# Reviewing a helical minibinder against the mRNA interferase RelE

This site on RelE, an RNA-cleaving toxin from Pseudomonadota, poses a mixed chemical problem. Nonpolar side chains on and around its β-strands lie among acidic ones, so a binder must cover the greasy patches while leaving nearby carboxylates with partners or water. The structures here are modeled, and every effect on binding is a prediction drawn from them, with nothing measured.

Target sequence: MSYELAFYPSAQREWDKLDNSIKQQFKNVLARRLENPRVPSAALHNMPDCYKIKLRRAGYRLVYHVDDNVIVVSVISVGKRERNAVYDTAQNRLHNDE

Starting binder, 71 residues: EDERDRIFERLRRYLARGDRAAARRYFEEVLERFAGDAELLRRLVIFAIRQGALRRYVRRARRALERAQAQ

Co-folded model of the target and the binder:
């Protein structure tokens, strides 16, 4: 079953700033995650139902949330890896409902 | 089908005009009026996730979907 992909508005703005090569690398991984989004090795410890995608050579990270009832994968944050900034940003966005 | 498409067209029209208040009022109306339509409610959750003006309704729309699915 393929999940629908959605971006938080703030994550969409971050995505739009990425180079096309970085976008393509993320798209390749996301395509696989949309078929089976709950990847145990990618789970984030303190963020229920949230998972990461790491582009190790490029130094980028993306955080998404999975809702099995809605059947949607929501990108919460994406950016260059530095001191957990992407993860902290995603956590704040999940806690700030509005 | 056609009615669902008209709902999203109207929501998009309000948002395109910058009329956030109208979009919000109409979103609330649709959640109540179509409380039995799980597929529409699922699409409304996804729509709200994508729209900053409707972010406040995501949890409410999820709860409405859960109720529709419990029927």
């Amino acid at each position: 079953m393929s999940y629908e992909l959605a971006f938080y508005p703030s994550a969409q703005r971050e995505w739009d700033k990425l180079d096309n090569s970085i976008k393509q690398q993320f798209k390749n991984v996301l395509a696989r995650r949309l078929e089976n989004p709950r990847v145990p090795s990618a789970a984030l410890h303190n963020m229920p139902d949230c998972y990461k995608i790491k582009l190790r050579r490029a130094g980028y990270r993306l955080v998404y949330h999975v809702d099995d009832n809605v059947i949607v994968v929501s990108v919460i944050s994406v950016g260059k890896r530095e001191r957990n900034a992407v993860y902290d940003t995603a956590q704040n966005r999940l806690h700030n409902d509005e | 089908e056609d009615e669902r498409d008209r709902i999203f067209e109207r929501l998009r029209r309000y948002l395109a005009r910058g009329d956030r208040a109208a979009a919000r009022r109409y979103f609330e109306e649709v959640l109540e009026r179509f409380a039995g339509d799980a597929e529409l409610l699922r699409r409304l959750v996804i729509f709200a996730i994508r729209q900053g003006a409707l972010r406040r309704y995501v949890r409410r729309a999820r709860r409405a979907l859960e109720r529709a699915q419990a029927q």

The binder engages through helices 3 and 4. Its Arg42, Val45, Ile46 and Leu65 gather around target Val70, while its Ile49 and Arg55 rest on target Tyr8. Binder Arg50 and Arg62 form salt bridges with target Glu4 and Asp67, respectively. Each variant is compared with the working design, the best so far, and all changes are in the binder.

## 1. R56Q and E66Y

Together, R56Q and E66Y are strongly disfavored by the calculation. Both lie in helix 4. Arg56 grazes target Asp97, whereas Gln56 has no lasting contact; Tyr66 lies against target Asn69, which Glu66 only brushes. Binder Gln69 shifts its hydrogen bond to the backbone of Asn69, and binder Arg42 and Arg55 gain contacts. Losing a positive charge near an acid may hurt, but the two changes cannot be separated.

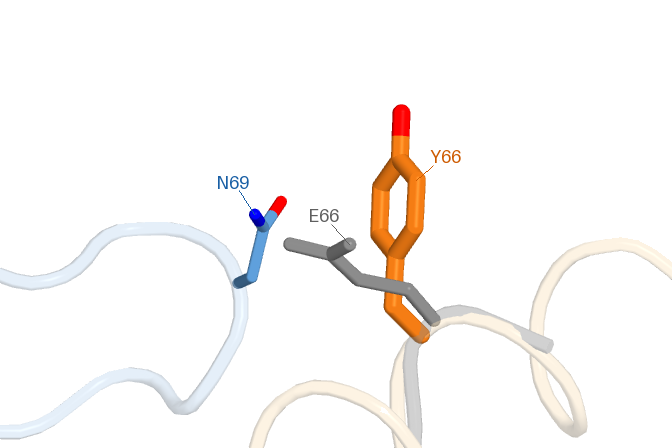
E66Y beside target Asn69, with the old side chain in gray, the new one in orange and target residues in blue. Dashes in these pictures mark polar contacts in a single prediction; some don't hold up in repeat predictions, and the text doesn't count them.

## 2. R59Y

R59Y is predicted to diminish binding. In helix 4, Arg59 lightly touches Leu94 and Asp97 in the target's acidic tail, while tyrosine finds no stable partner. A flexible cation probably suits this region better than a neutral ring.

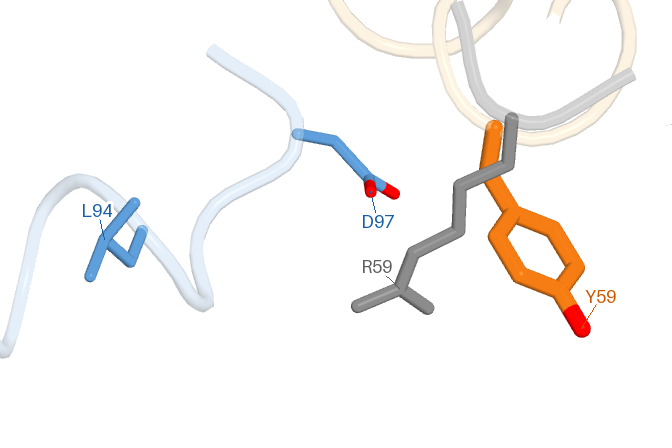
R59Y with target Leu94 and Asp97.

## 3. R55H

The calculation favors R55H. Histidine keeps this helix 4 position against target Tyr8 and adds a hydrogen bond to target Asp97. Its compact ring seems able to serve both, offering a flat face for packing and a nitrogen for bonding. His55 enters the working design.

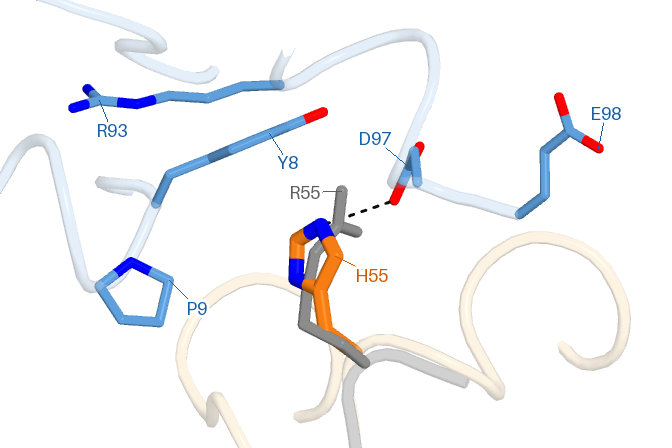
R55H among target Tyr8, Pro9, Arg93, Asp97 and Glu98.

## 4. A64V

Predicted binding diminishes with A64V. Neither residue at this helix 4 position holds a contact with RelE, so the interface offers no explanation. β-branched valine is a poorer helix former than alanine, which may be the cost.

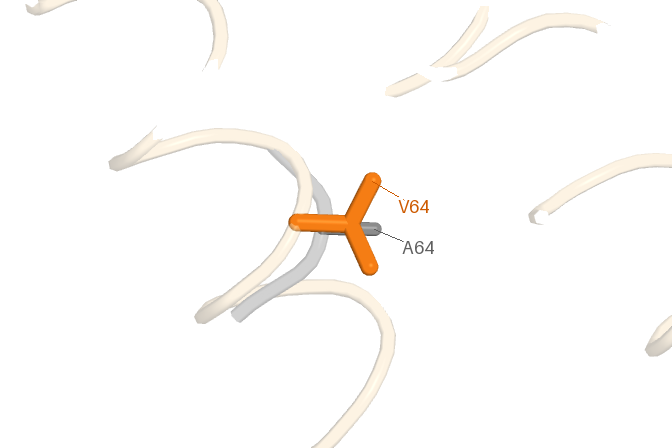
A64V, with no target residue close enough to draw.

## 5. E66D

E66D is predicted to diminish binding sharply. The shorter acid hydrogen-bonds to target Asn69, which glutamate only skims. Binder Arg59 also gains a salt bridge to target Glu98, while binder Arg50 loses its packing on target Ala6. These contacts hardly explain so large a penalty; aspartate's low helix propensity may contribute.

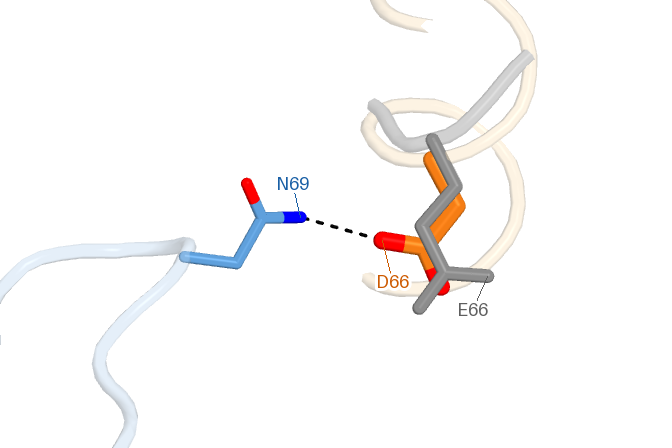
E66D next to target Asn69.

## 6. H55Y

The calculation heavily disfavors H55Y. Histidine lies against target Tyr8 and bonds to target Asp97, but with tyrosine the complex cannot be modeled reliably. The longer ring may not fit where histidine reaches both partners.

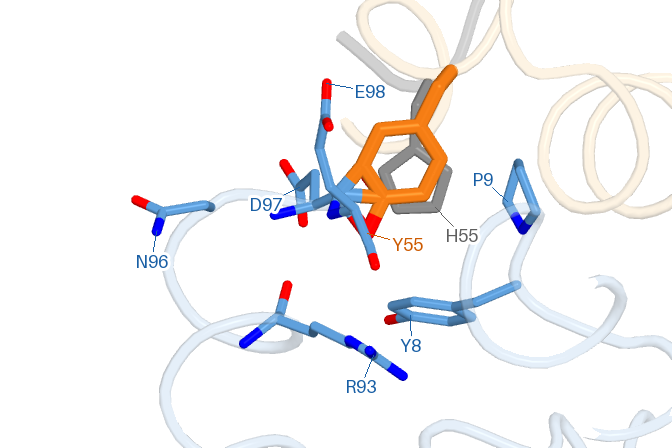
H55Y with target Tyr8, Pro9, Asp97 and their neighbors.

## 7. E3R and G52A

The pair E3R and G52A is predicted to boost binding. Position 3, in helix 1, stays clear of RelE with either side chain. In helix 4, Gly52 scarcely meets target Pro9, whereas alanine's methyl group packs against it and may also steady the helix. That is a plausible source of the gain, but Arg3 could contribute by making the binder more positive. Both changes are carried forward.

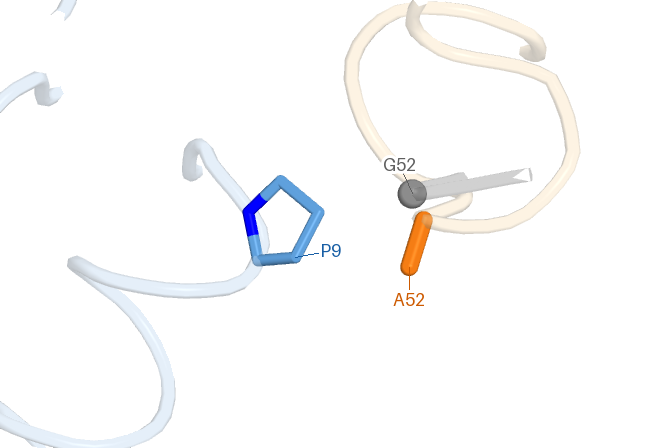
G52A facing target Pro9.

## 8. I46V

I46V is disfavored by the calculation. From helix 3, isoleucine covers target Glu4, Val70 and Val72; valine, one carbon smaller, no longer reaches Val70. Binder Arg42 gains a salt bridge to target Glu4, but this apparently cannot make up for the lost nonpolar packing.

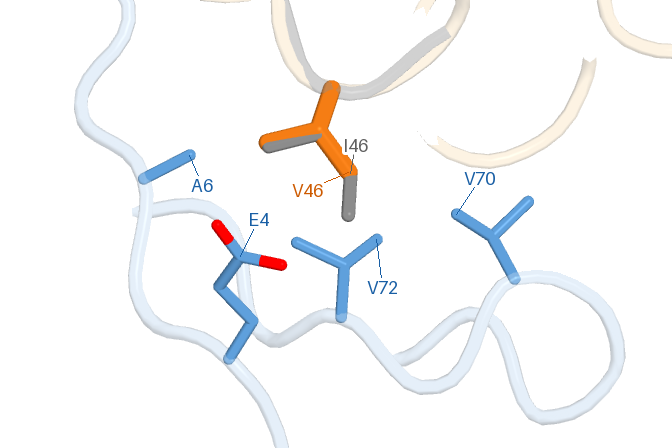
I46V over target Glu4, Ala6, Val70 and Val72.

## 9. A38V and R60E

Combining A38V and R60E leaves predicted binding essentially unchanged. Neither position 38 in helix 3 nor position 60 in helix 4 engages RelE, before or after. Binder Leu65 picks up packing on target Val70 without evident benefit, and the pair is not kept.

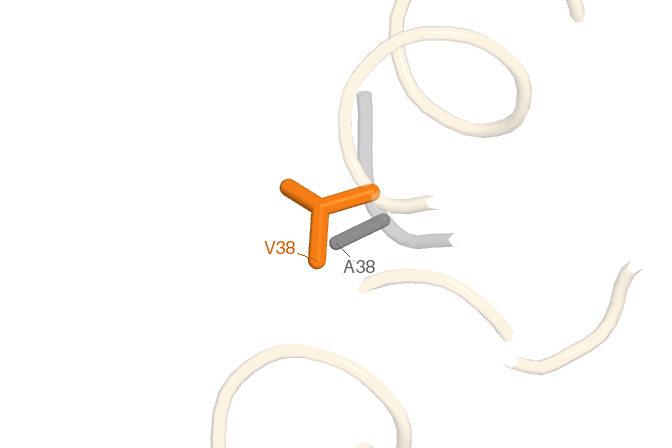
A38V, with no target residue near enough to show.

## 10. R59M

With R59M, binding is predicted to diminish. In the current working design, Arg59 lies along target Asp97 and Glu98 and hydrogen-bonds to their backbone. Methionine is also long and flexible, but only grazes them. As with tyrosine, the missing charge is a likely cause.

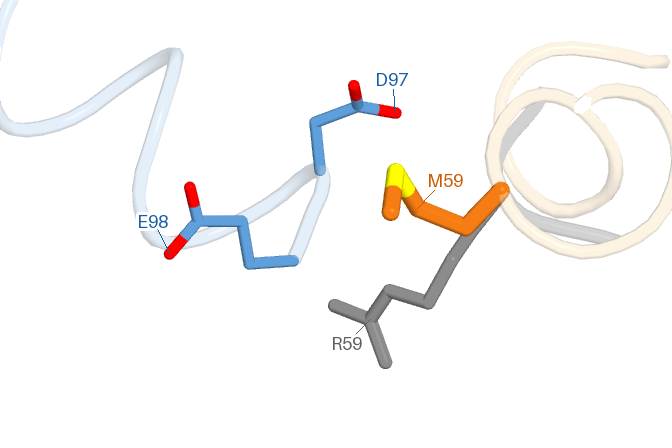
R59M beside target Asp97 and Glu98.

## 11. I46W and R62K

I46W with R62K is strongly disfavored by the calculation. The working design packs Ile46 against target Glu4, Val70 and Val72 and pairs Arg62 with target Asp67; the variant yields no trustworthy binding arrangement. Tryptophan may be too bulky for the strand surface, or lysine may pair less well with the acid. Neither change is tested alone.

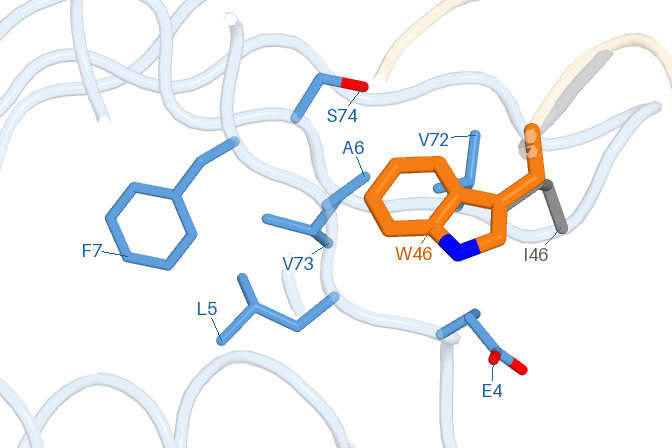
I46W laid onto the earlier design's pose, near target Glu4, Ala6, Val72 and Ser74.

## 12. H55V

A steep drop in predicted binding follows H55V. Histidine's packing on target Tyr8 and Asp97 and its hydrogen bond to Asp97 give way to a complex with no dependable placement. Valine is short and its side chain cannot hydrogen-bond. Taken with arginine and tyrosine, this suggests that the position needs a donor of the right reach and shape.

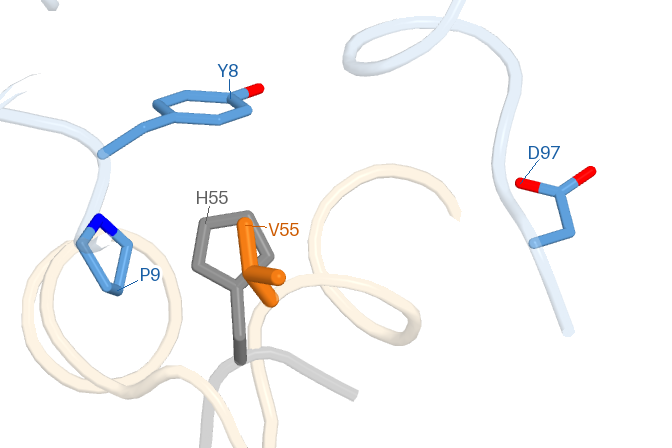
H55V with target Tyr8, Pro9 and Asp97.

## 13. R59K

The calculation is about neutral on R59K. Lysine keeps the packing and backbone hydrogen bond at target Glu98, though it gives up arginine's contacts with target Asp97. Since tyrosine and methionine both fare worse, positive charge seems to matter more than the exact contacts. Arg59 stays.

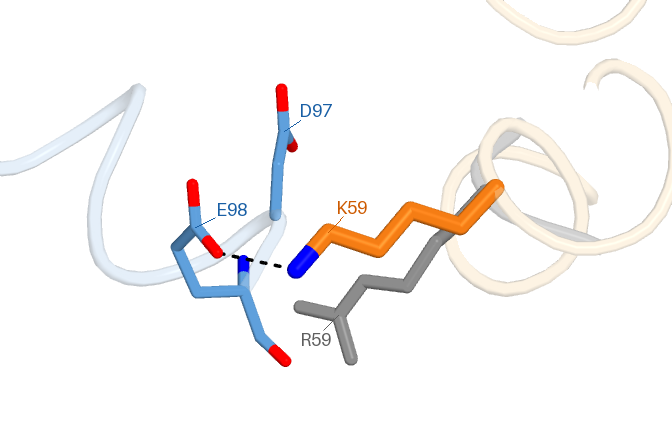
R59K alongside target Asp97 and Glu98.

## 14. V45I

V45I makes little difference to predicted binding. Both side chains pack from helix 3 onto target Val70, and the extra carbon finds no new partner. Either branched aliphatic residue appears adequate, and Val45 remains.

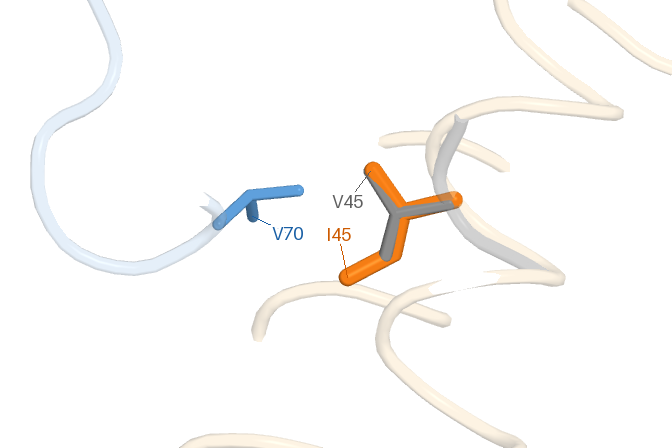
V45I against target Val70.

## 15. A21R and E29Q

A21R plus E29Q is neither favored nor disfavored by the calculation. Both sit in helix 2 and form no persistent contact with RelE, although binder Leu65 again gains packing on target Val70. The pair makes the binder more positive, so added charge away from the interface is apparently not enough by itself. It is not adopted.

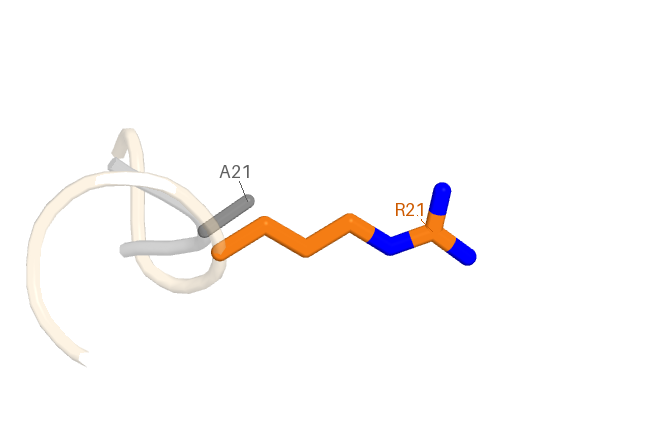
A21R, with no target residue within drawing range.

## 16. V45Y

V45Y is predicted to diminish binding greatly. Tyrosine keeps valine's contact with target Val70 and adds a hydrogen bond to target Asp67. Binder Arg42, Arg59 and Arg62 gain contacts too, but binder His55 loses its hydrogen bond to target Asp97. The large ring may shift the helices enough to spoil the fit, despite the new interactions.

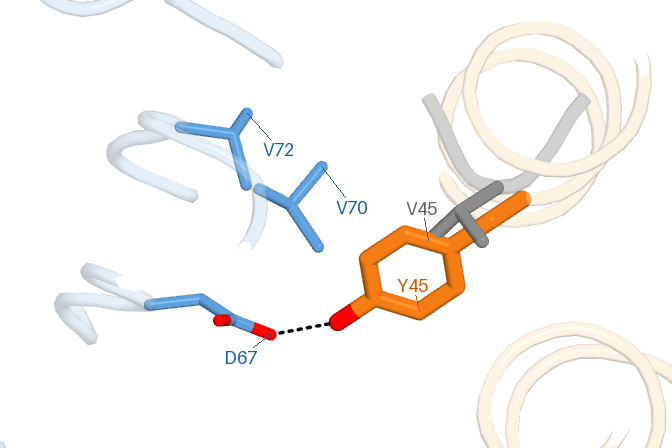
V45Y near target Asp67, Val70 and Val72.

## 17. Q51S

Q51S is favored by the calculation. In the loop between helices 3 and 4, glutamine and serine alike only brush target Pro9, so local contacts do not explain the gain. Binder Arg42 acquires a salt bridge to target Glu4, perhaps because serine lets the turn settle differently. Ser51 is kept.

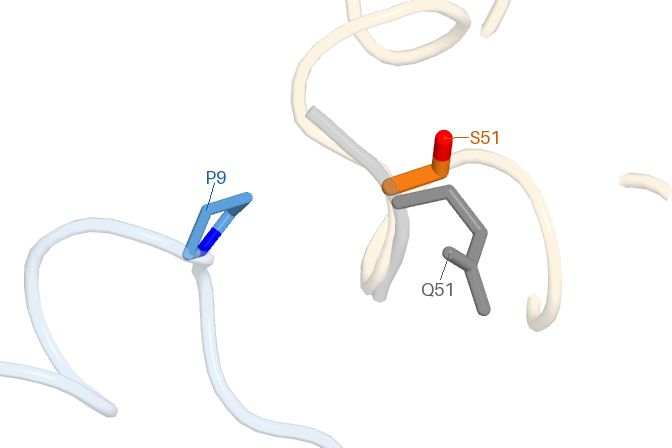
Q51S beside target Pro9.

## The resulting design

The best design carries E3R, Q51S, G52A and R55H. It is predicted to bind far better than the starting binder, and its interface is modeled with confidence.

Final sequence: EDRRDRIFERLRRYLARGDRAAARRYFEEVLERFAGDAELLRRLVIFAIRSAALHRYVRRARRALERAQAQ

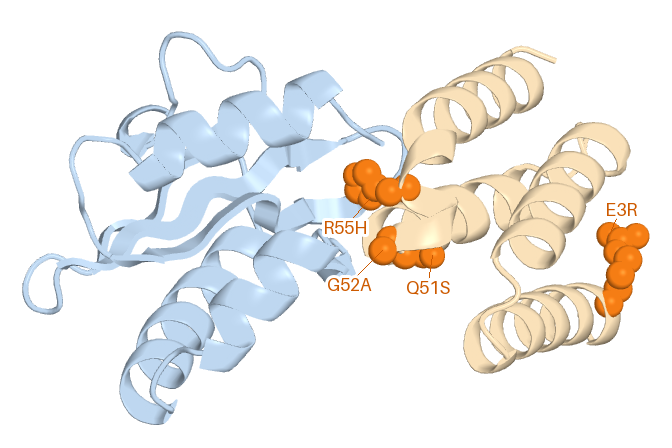
The whole final complex, with the target in pale blue, the binder in pale orange and side chains that differ from the start as orange spheres.

## What RelE wants from a binder

The predictions favor modest aliphatic side chains over target Val70 and Val72: isoleucine at binder position 46, and valine or isoleucine at 45. Around target Tyr8 and Pro9, the best design uses Ile49, Ala52 and the adjoining loop residue Ser51. At binder position 55, histidine is preferred among the residues tried, packing on target Tyr8 while bonding to target Asp97.

Arginines meet the surrounding acids. Binder Arg42 and Arg50 pair with target Glu4 and bond to the backbone of target Val70 and Leu5, respectively. Binder Arg62 pairs with target Asp67, and binder Gln69 bonds to target Asn69, though none of these binder residues is varied alone. Arginine or lysine is favored at binder position 59, even though its contacts with the target's tail vary between models and are not prominent in the final one.

In the binder, the calculations argue against tyrosine at 45, tyrosine or valine at 55, and tryptophan at 46 combined with lysine at 62. They also disfavor shrinking Ile46, removing the charge at 59, and placing valine at 64 or aspartate at 66. An added hydrogen bond does not ensure a predicted gain, and seems most useful when the existing fit is preserved.